The target is ribosome-binding factor A from an unclassified Candidatus Omnitrophota bacterium: MSLRIERVNKEIKRNLMEIIQQQIDNPSLGIVSITKVNTSPDLKKTKVYFSVLNDEKTNEVEVTLNKMKGFIRSSLGRKLRIRSLPQLFFFPDESIKYSIHIYKKIEEVRGGNKEDNRGDKEE

The starting design is an 89-residue minibinder: DGDESLKVLERLIKSGELKDLIEDLVKNGLDKLVKILIVGDQLWFELPPDVSKSYKKKVVEIIKNNLSNVEEVEVRMNVIIVMLKEESQ

The binder's first strand pairs with a target strand, with backbone hydrogen bonds from binder Ile36 to target Ile100 and from binder Ile38 to target Tyr98. The binder's first two helices cover those target residues and the helix that follows, from Ile102 to Arg110. The rest of its sheet faces target Met17, Ile31, Ser33 and Leu53.

All structures and binding outcomes here come from computation, and none has been measured. Each variant is compared with the template, the best design up to that point, and mutated positions always belong to the binder.

## Variant 1: positions 35, 44 and 52

With tyrosine in place of Lys35, valine in place of Trp44 and tyrosine in place of Ser52, predicted binding is far weaker. The complex cannot be modelled reliably, so only the old contacts offer clues. Lys35 grazes the target and Ser52 has no lasting contact, but Trp44, on the second strand, covers target Ser33, Ser51, Val52 and Leu53. Valine is too small to span that surface, a plausible cause that this variant does not isolate.

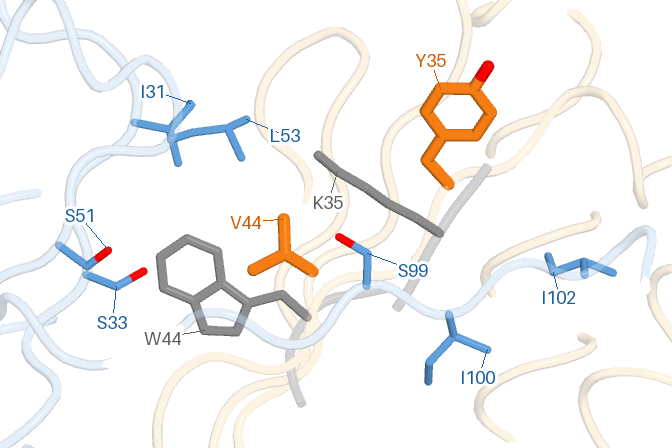
Valine in place of Trp44 and tyrosine in place of Lys35, with old side chains gray, new ones orange and target residues, including Ser33, Leu53 and Ser99, blue. Only one of the repeated predictions is pictured each time, with dashes for its possible hydrogen bonds; the text follows the consensus of the predictions, so the two can differ.

## Variant 2: positions 6 and 42

Arginine in place of Leu6 and threonine in place of Gln42 make a variant that is inferior by the score. Its placement on the target is uncertain. In the template, Leu6 rests on target Tyr98, while Gln42 hydrogen-bonds to target Ser33 and the backbone of Ile34. The shorter threonine may not reach those partners.

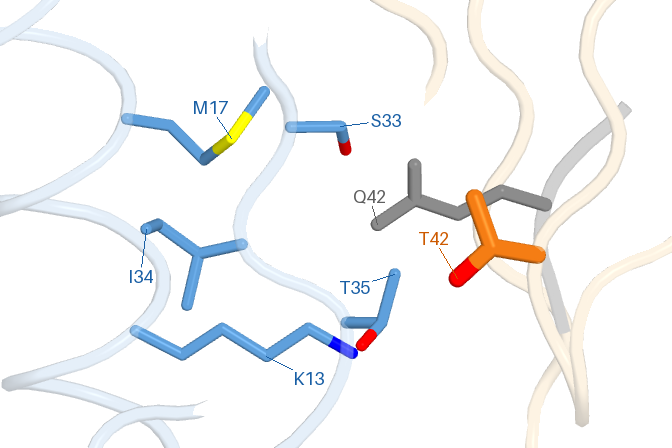
Threonine in place of Gln42, near target Ser33, Ile34 and Thr35.

## Variant 3: positions 22, 32 and 76

Phenylalanine in place of Ile22, leucine in place of Lys32 and histidine in place of Arg76 have a negative predicted effect. No dependable binding geometry emerges. Ile22 normally fits against target Ile102, Lys105 and Ile106, where a ring might crowd the helix. Histidine may also fall short of the target Val32 backbone, to which Arg76 donates a hydrogen bond. Lys32 has no regular partner to lose.

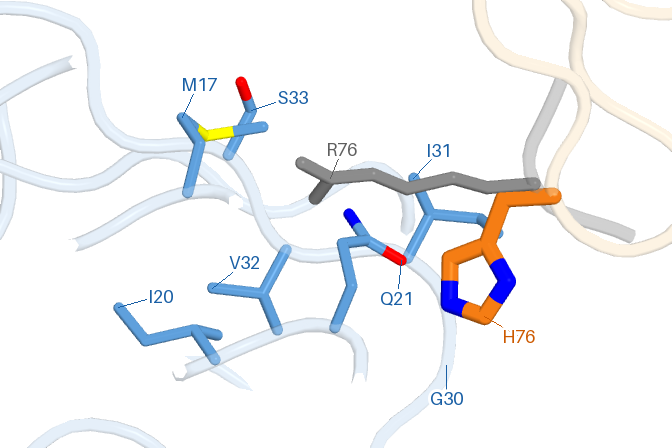
Histidine in place of Arg76, near target Ile31, Val32 and Ser33.

## Variant 4: positions 34 and 36

Tryptophan in place of Val34 and phenylalanine in place of Ile36 leave predicted binding essentially unchanged. Val34 only brushes target Ile102, whereas Trp34 forms a hydrogen bond through its backbone to target Tyr103. Phe36 preserves the strand pairing and the packing on target Ile100 and Ile102. This edge seems to accept larger side chains without rewarding them, and neither is kept.

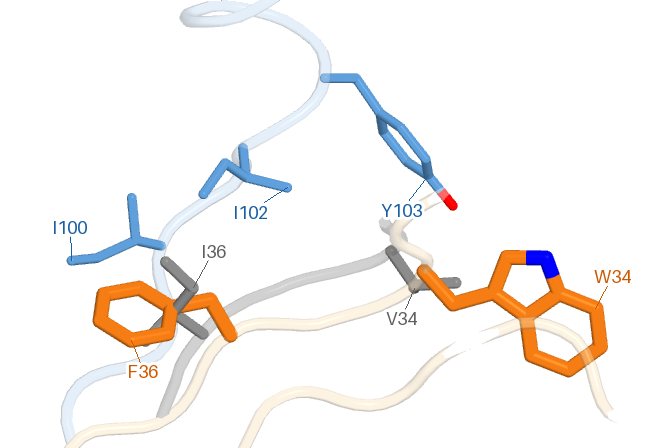
Phenylalanine in place of Ile36 and tryptophan in place of Val34, beside target Ile100, Ile102 and Tyr103.

## Variant 5: positions 1 and 37

Serine in place of Asp1 and isoleucine in place of Leu37 give stronger predicted binding, and this variant becomes the template. Neither residue at position 1 engages the target. Position 37, within the pairing strand, shifts its packing from target Ser99 to Lys97, and elsewhere binder Glu71 gains a salt bridge with target Lys10. Beta-branched residues favor strands, so isoleucine may steady the pairing, although its share of the gain is unknown.

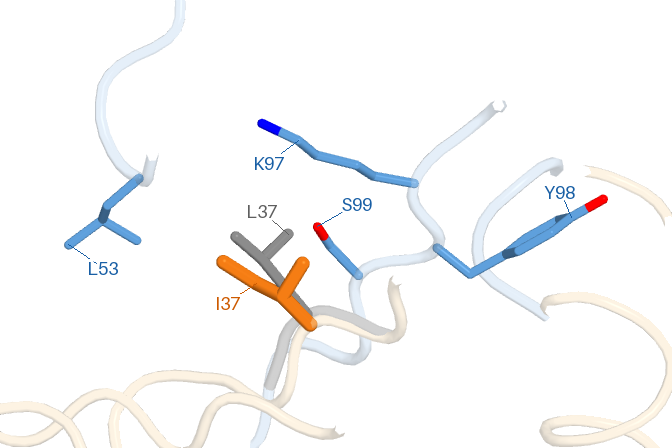
Isoleucine in place of Leu37, beside target Lys97, Tyr98 and Ser99.

## Variant 6: positions 18, 33 and 39

The predicted effect is negative for arginine in place of Leu18, isoleucine in place of Leu33 and leucine in place of Val39. Leu18, on the second helix, lies against target Ile100, and arginine gives up that contact. Ile33 still meets target Ile102, and Leu39 keeps target Lys97 while trading Thr35 for Ser51. Putting a charge where nonpolar side chains met is the likeliest cost.

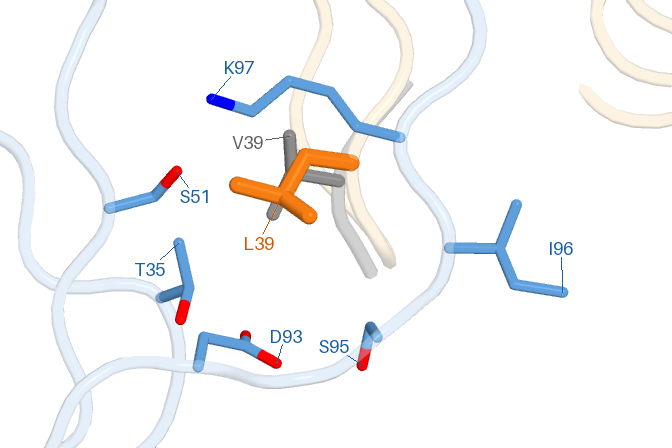
Leucine in place of Val39, near target Thr35, Ser51 and Lys97.

## Variant 7: positions 6, 39 and 46

Methionine in place of Leu6, isoleucine in place of Val39 and arginine in place of Glu46 prove inferior by the score. Met6 stays on target Tyr98, Ile39 adds target Ser51, and Arg46 lies more fully against target Leu53. Binder Asp31 loses its packing on target Arg110, but the contacts offer no clear explanation.

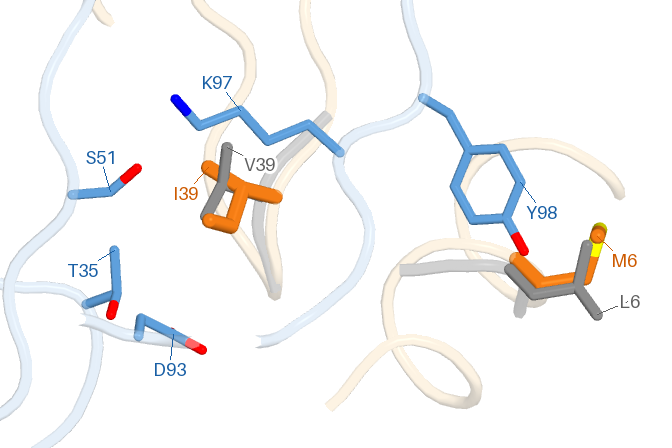
Isoleucine in place of Val39 and methionine in place of Leu6, with target Thr35, Ser51, Lys97 and Tyr98.

## Variant 8: positions 6 and 74

With arginine in place of Leu6 and phenylalanine in place of Glu74, the design is superior by the score, and both mutations are carried forward. Glu74, on the third strand, hardly reaches the target, while Phe74 spreads across Met17, Glu18, Gln21 and Gln22 of a target helix. Binder Arg76 moves its hydrogen bonding from target Val32 to the backbones of Ile20, Ile24 and Gly30.

Arg6 retains the contact with target Tyr98. Since it also appears in the inferior variant 2, the ring is the more likely source of the gain, covering nonpolar surface and removing a negative charge near target Glu18.

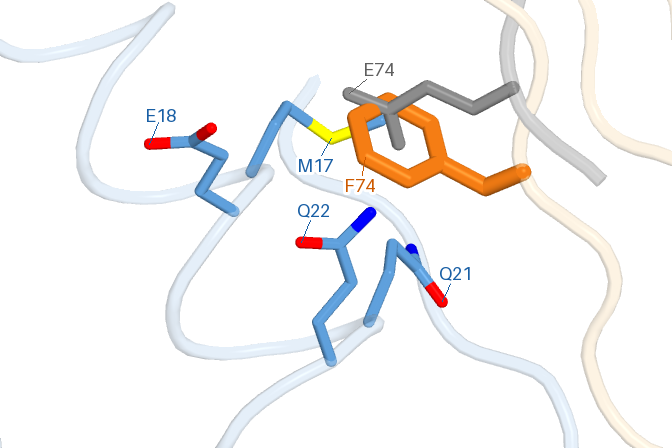
Phenylalanine in place of Glu74, with target Met17, Glu18, Gln21 and Gln22.

## Variant 9: positions 23 and 79

Glutamine in place of Glu23 and serine in place of Val79 are about neutral by the score, so the template stays. Position 23 lets go of target Val109, while Ser79 still touches target Ile31. Binder Trp44 gains packing and binder Asp31 loses its salt bridge with target Arg110, changes that may offset each other.

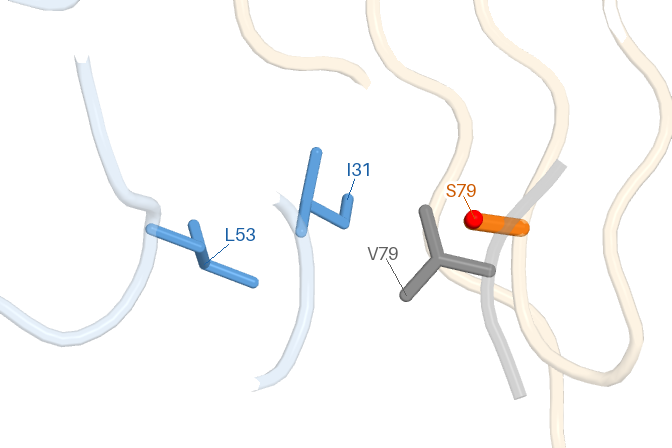
Serine in place of Val79, near target Ile31 and Leu53.

## Variant 10: positions 42 and 71

Predicted binding is much weaker with proline in place of Gln42 and lysine in place of Glu71. Proline touches target Ser33 and Thr35 but cannot supply glutamine's hydrogen bonds, and it fits poorly in a strand. The charge reversal at 71 removes a salt bridge with target Arg14, although binder Glu72 picks one up. That compensation makes position 42 the stronger suspect.

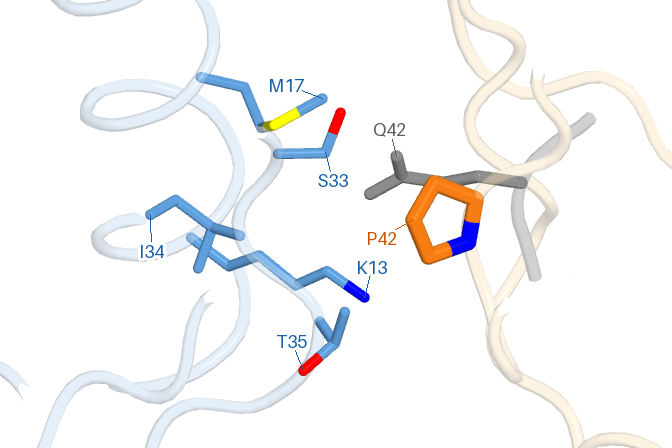
Proline in place of Gln42, near target Ser33, Ile34 and Thr35.

## Variant 11: positions 33, 40 and 76

Phenylalanine in place of Leu33, alanine in place of Gly40 and lysine in place of Arg76 have a positive predicted effect, and all three enter the template. Phe33 keeps the packing on target Ile102 and adds a hydrogen bond from its backbone to target Tyr103. Ala40 brings a methyl group to target Thr35, where glycine made no steady contact.

Lys76 drops the hydrogen bonds to target Asn26 and Gly30, keeps those to the backbones of Ile20 and Ile24, and adds packing on Gln21. A positive group suits the free carbonyls at a helix end. Any of these mutations could contribute.

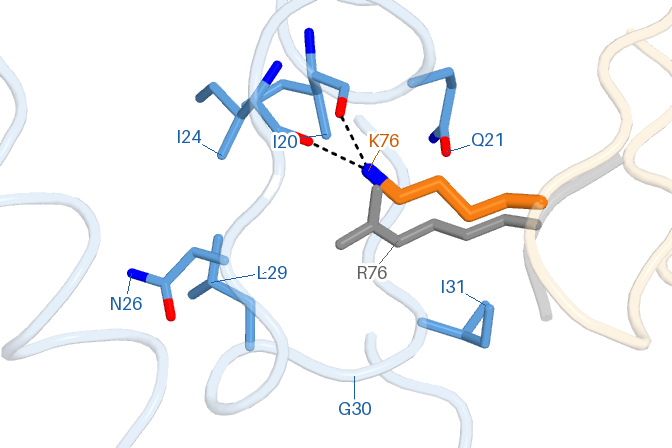
Lysine in place of Arg76, near target Ile20, Gln21, Ile24 and Ile31.

## Variant 12: positions 37, 38 and 72

Methionine in place of Ile37, threonine in place of Ile38 and proline in place of Glu72 are far inferior by the score. Met37 shifts from target Lys97 to Ser99, as leucine sat originally. Thr38 keeps its backbone bond to target Tyr98 but no longer packs on Ile100, suggesting that pairing needs nonpolar support. Pro72 removes a like-charge approach to target Glu18, yet may distort the binder's third strand.

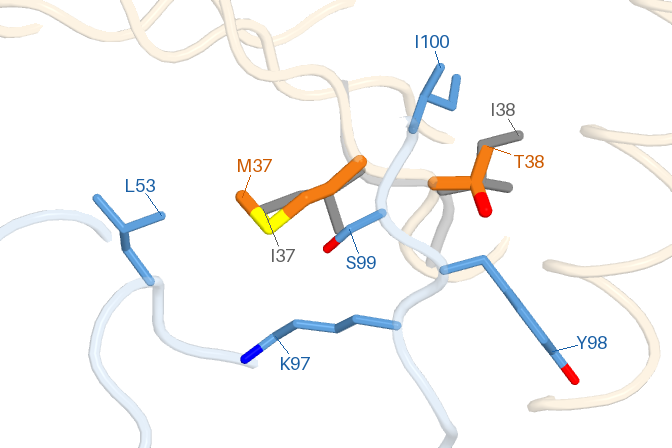
Methionine in place of Ile37 and threonine in place of Ile38, along target Lys97 to Ile100.

## Variant 13: positions 6 and 74

Glutamate in place of Arg6 and isoleucine in place of Phe74 make predicted binding weaker. Glu6 still lies on target Tyr98. Of the patch that phenylalanine covers, Ile74 retains only target Met17, and binder Lys76 loses its bond to target Ile20. Together with variant 8, this suggests that the breadth of the ring matters beyond its hydrophobicity.

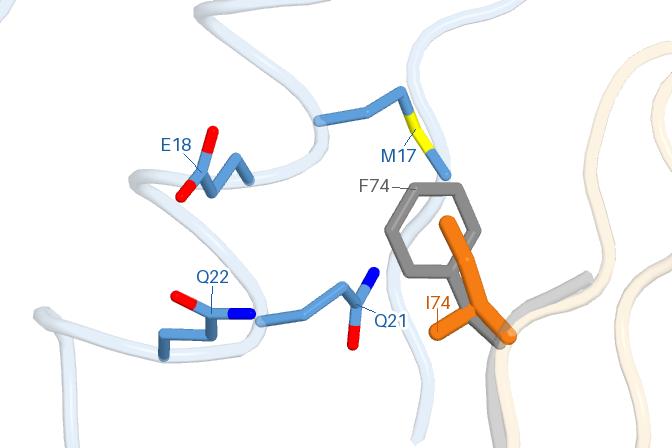
Isoleucine in place of Phe74, with target Met17, Glu18, Gln21 and Gln22.

## Variant 14: positions 19 and 81

For phenylalanine in place of Lys19 and valine in place of Ile81, the predicted effect is strongly negative. Phe19 gains a contact with target Val109. Ile81, on the fourth strand, lightly touches target Met17, Gln21 and Ile31 to Ser33, and valine no longer reaches Ile31 or Val32. A small cavity may result, but these modest changes do not account for so large a drop.

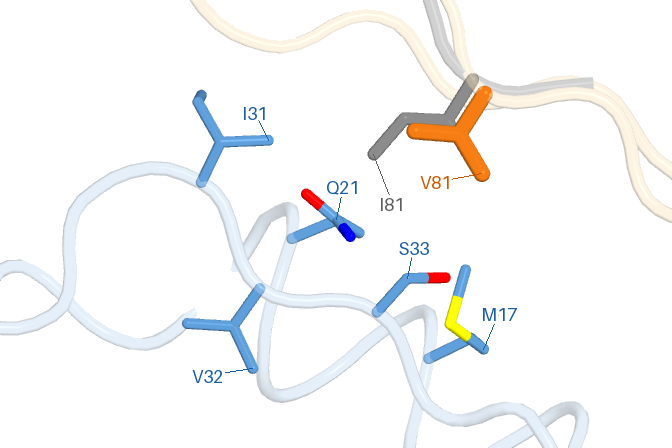
Valine in place of Ile81, near target Met17, Gln21, Ile31 and Ser33.

## Variant 15: positions 41 and 42

Serine in place of Asp41 and arginine in place of Gln42 yield far weaker predicted binding. The salt bridge from Asp41 to target Lys13 disappears, and Arg42 puts a positive charge near that same lysine. Arginine still bonds to the backbone of target Ile34 but loses Ser33. Turning attraction into repulsion probably explains much of the loss.

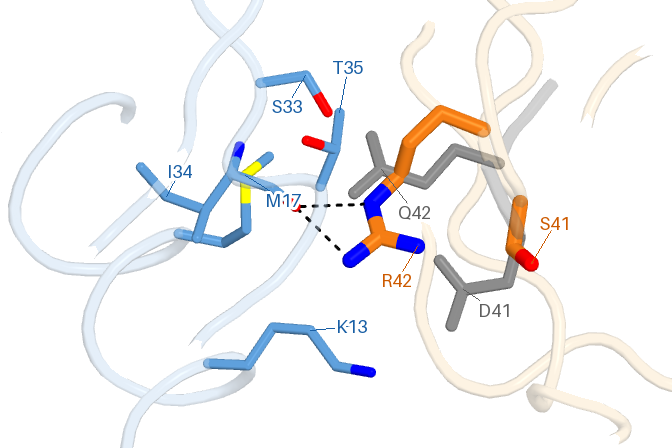
Arginine in place of Gln42 and serine in place of Asp41, near target Lys13, Ser33 and Ile34.

## Variant 16: positions 36, 71 and 74

The variant with threonine in place of Ile36, leucine in place of Glu71 and glutamate in place of Phe74 is greatly inferior by the score. Thr36 preserves the contacts with target Ile100 and Ile102, though it brings a hydroxyl to a nonpolar surface. Leu71 loses only slight contact with target Lys10 and Arg14. Glu74 packs on target Gln21 alone, so losing the ring again looks costly.

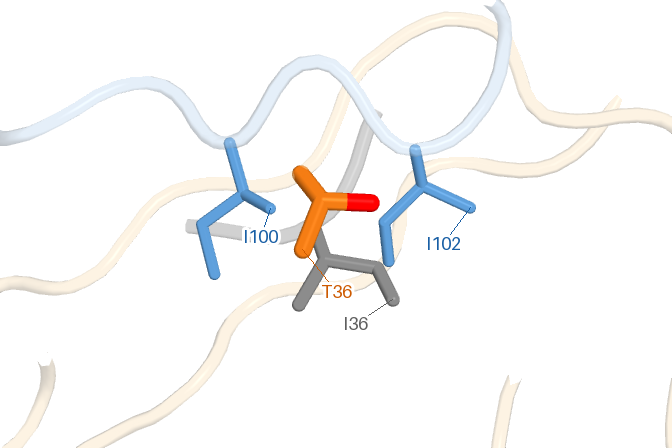
Threonine in place of Ile36, beside target Ile100 and Ile102.

## Variant 17: positions 40, 46 and 72

With glycine in place of Ala40, aspartate in place of Glu46 and glycine in place of Glu72, predicted binding is weaker. Gly40 gives up target Thr35, and the shorter Asp46 scarcely reaches target Leu53. Gly72 relieves the like-charge approach to target Glu18, but reduced packing and a more flexible backbone may outweigh that relief.

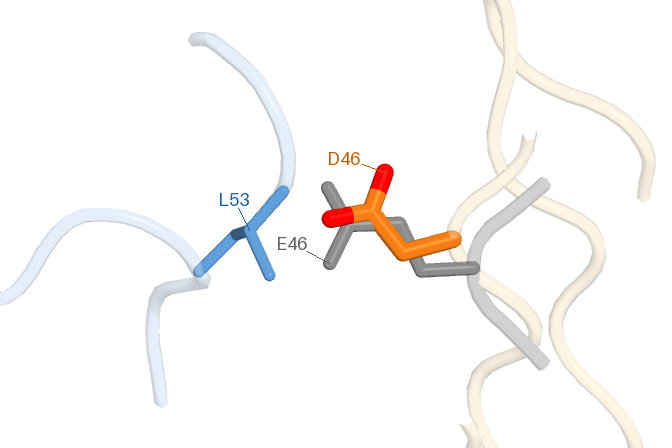
Aspartate in place of Glu46, beside target Leu53.

## The final design

The best design overall is variant 11: SGDESRKVLERLIKSGELKDLIEDLVKNGLDKFVKIIIVADQLWFELPPDVSKSYKKKVVEIIKNNLSNVEEVFVKMNVIIVMLKEESQ

It carries Ser1, Arg6, Phe33, Ile37, Ala40, Phe74 and Lys76. Its predicted binding is far stronger than that of the starting design, and its interface is modelled with confidence.

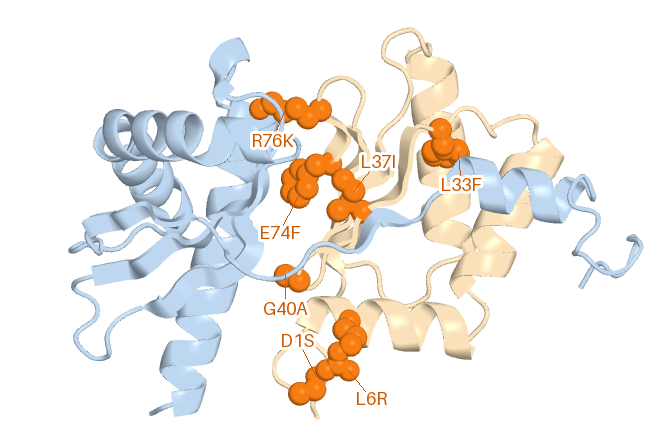
The whole final complex, with the target pale blue, the binder pale orange and side chains that differ from the start as orange spheres.

## What the predictions favor

Because mutations come in groups, preferences at single positions remain inferences. The predictions favor a binder strand paired with target Tyr98 and Ile100, with isoleucine at 37 and sizeable nonpolar side chains at 36 and 38. Binder Leu18, Ile22, Val26 and Phe33 extend the nonpolar cover from target Ile100 along the following helix.

Across the sheet, they favor broad rings: binder Trp44 over target Ser33 and Ser51 to Leu53, and binder Phe74 over target Met17 to Gln22. Ala40 adds a small contact with target Thr35. The polar anchors are binder Asp41 opposite target Lys13, Gln42 bonding to target Ser33 and Ile34, and a long, positive side chain at 76 reaching the target backbone at Ile20 and Ile24.

The changes to avoid, by these predictions, are smaller residues at 44 or 74, polar or charged residues facing target Ile100, positive charge near target Lys13, and proline in the binder's strands. Every variant that replaces binder Gln42 is inferior by the score, and extra contacts alone do not ensure stronger predicted binding.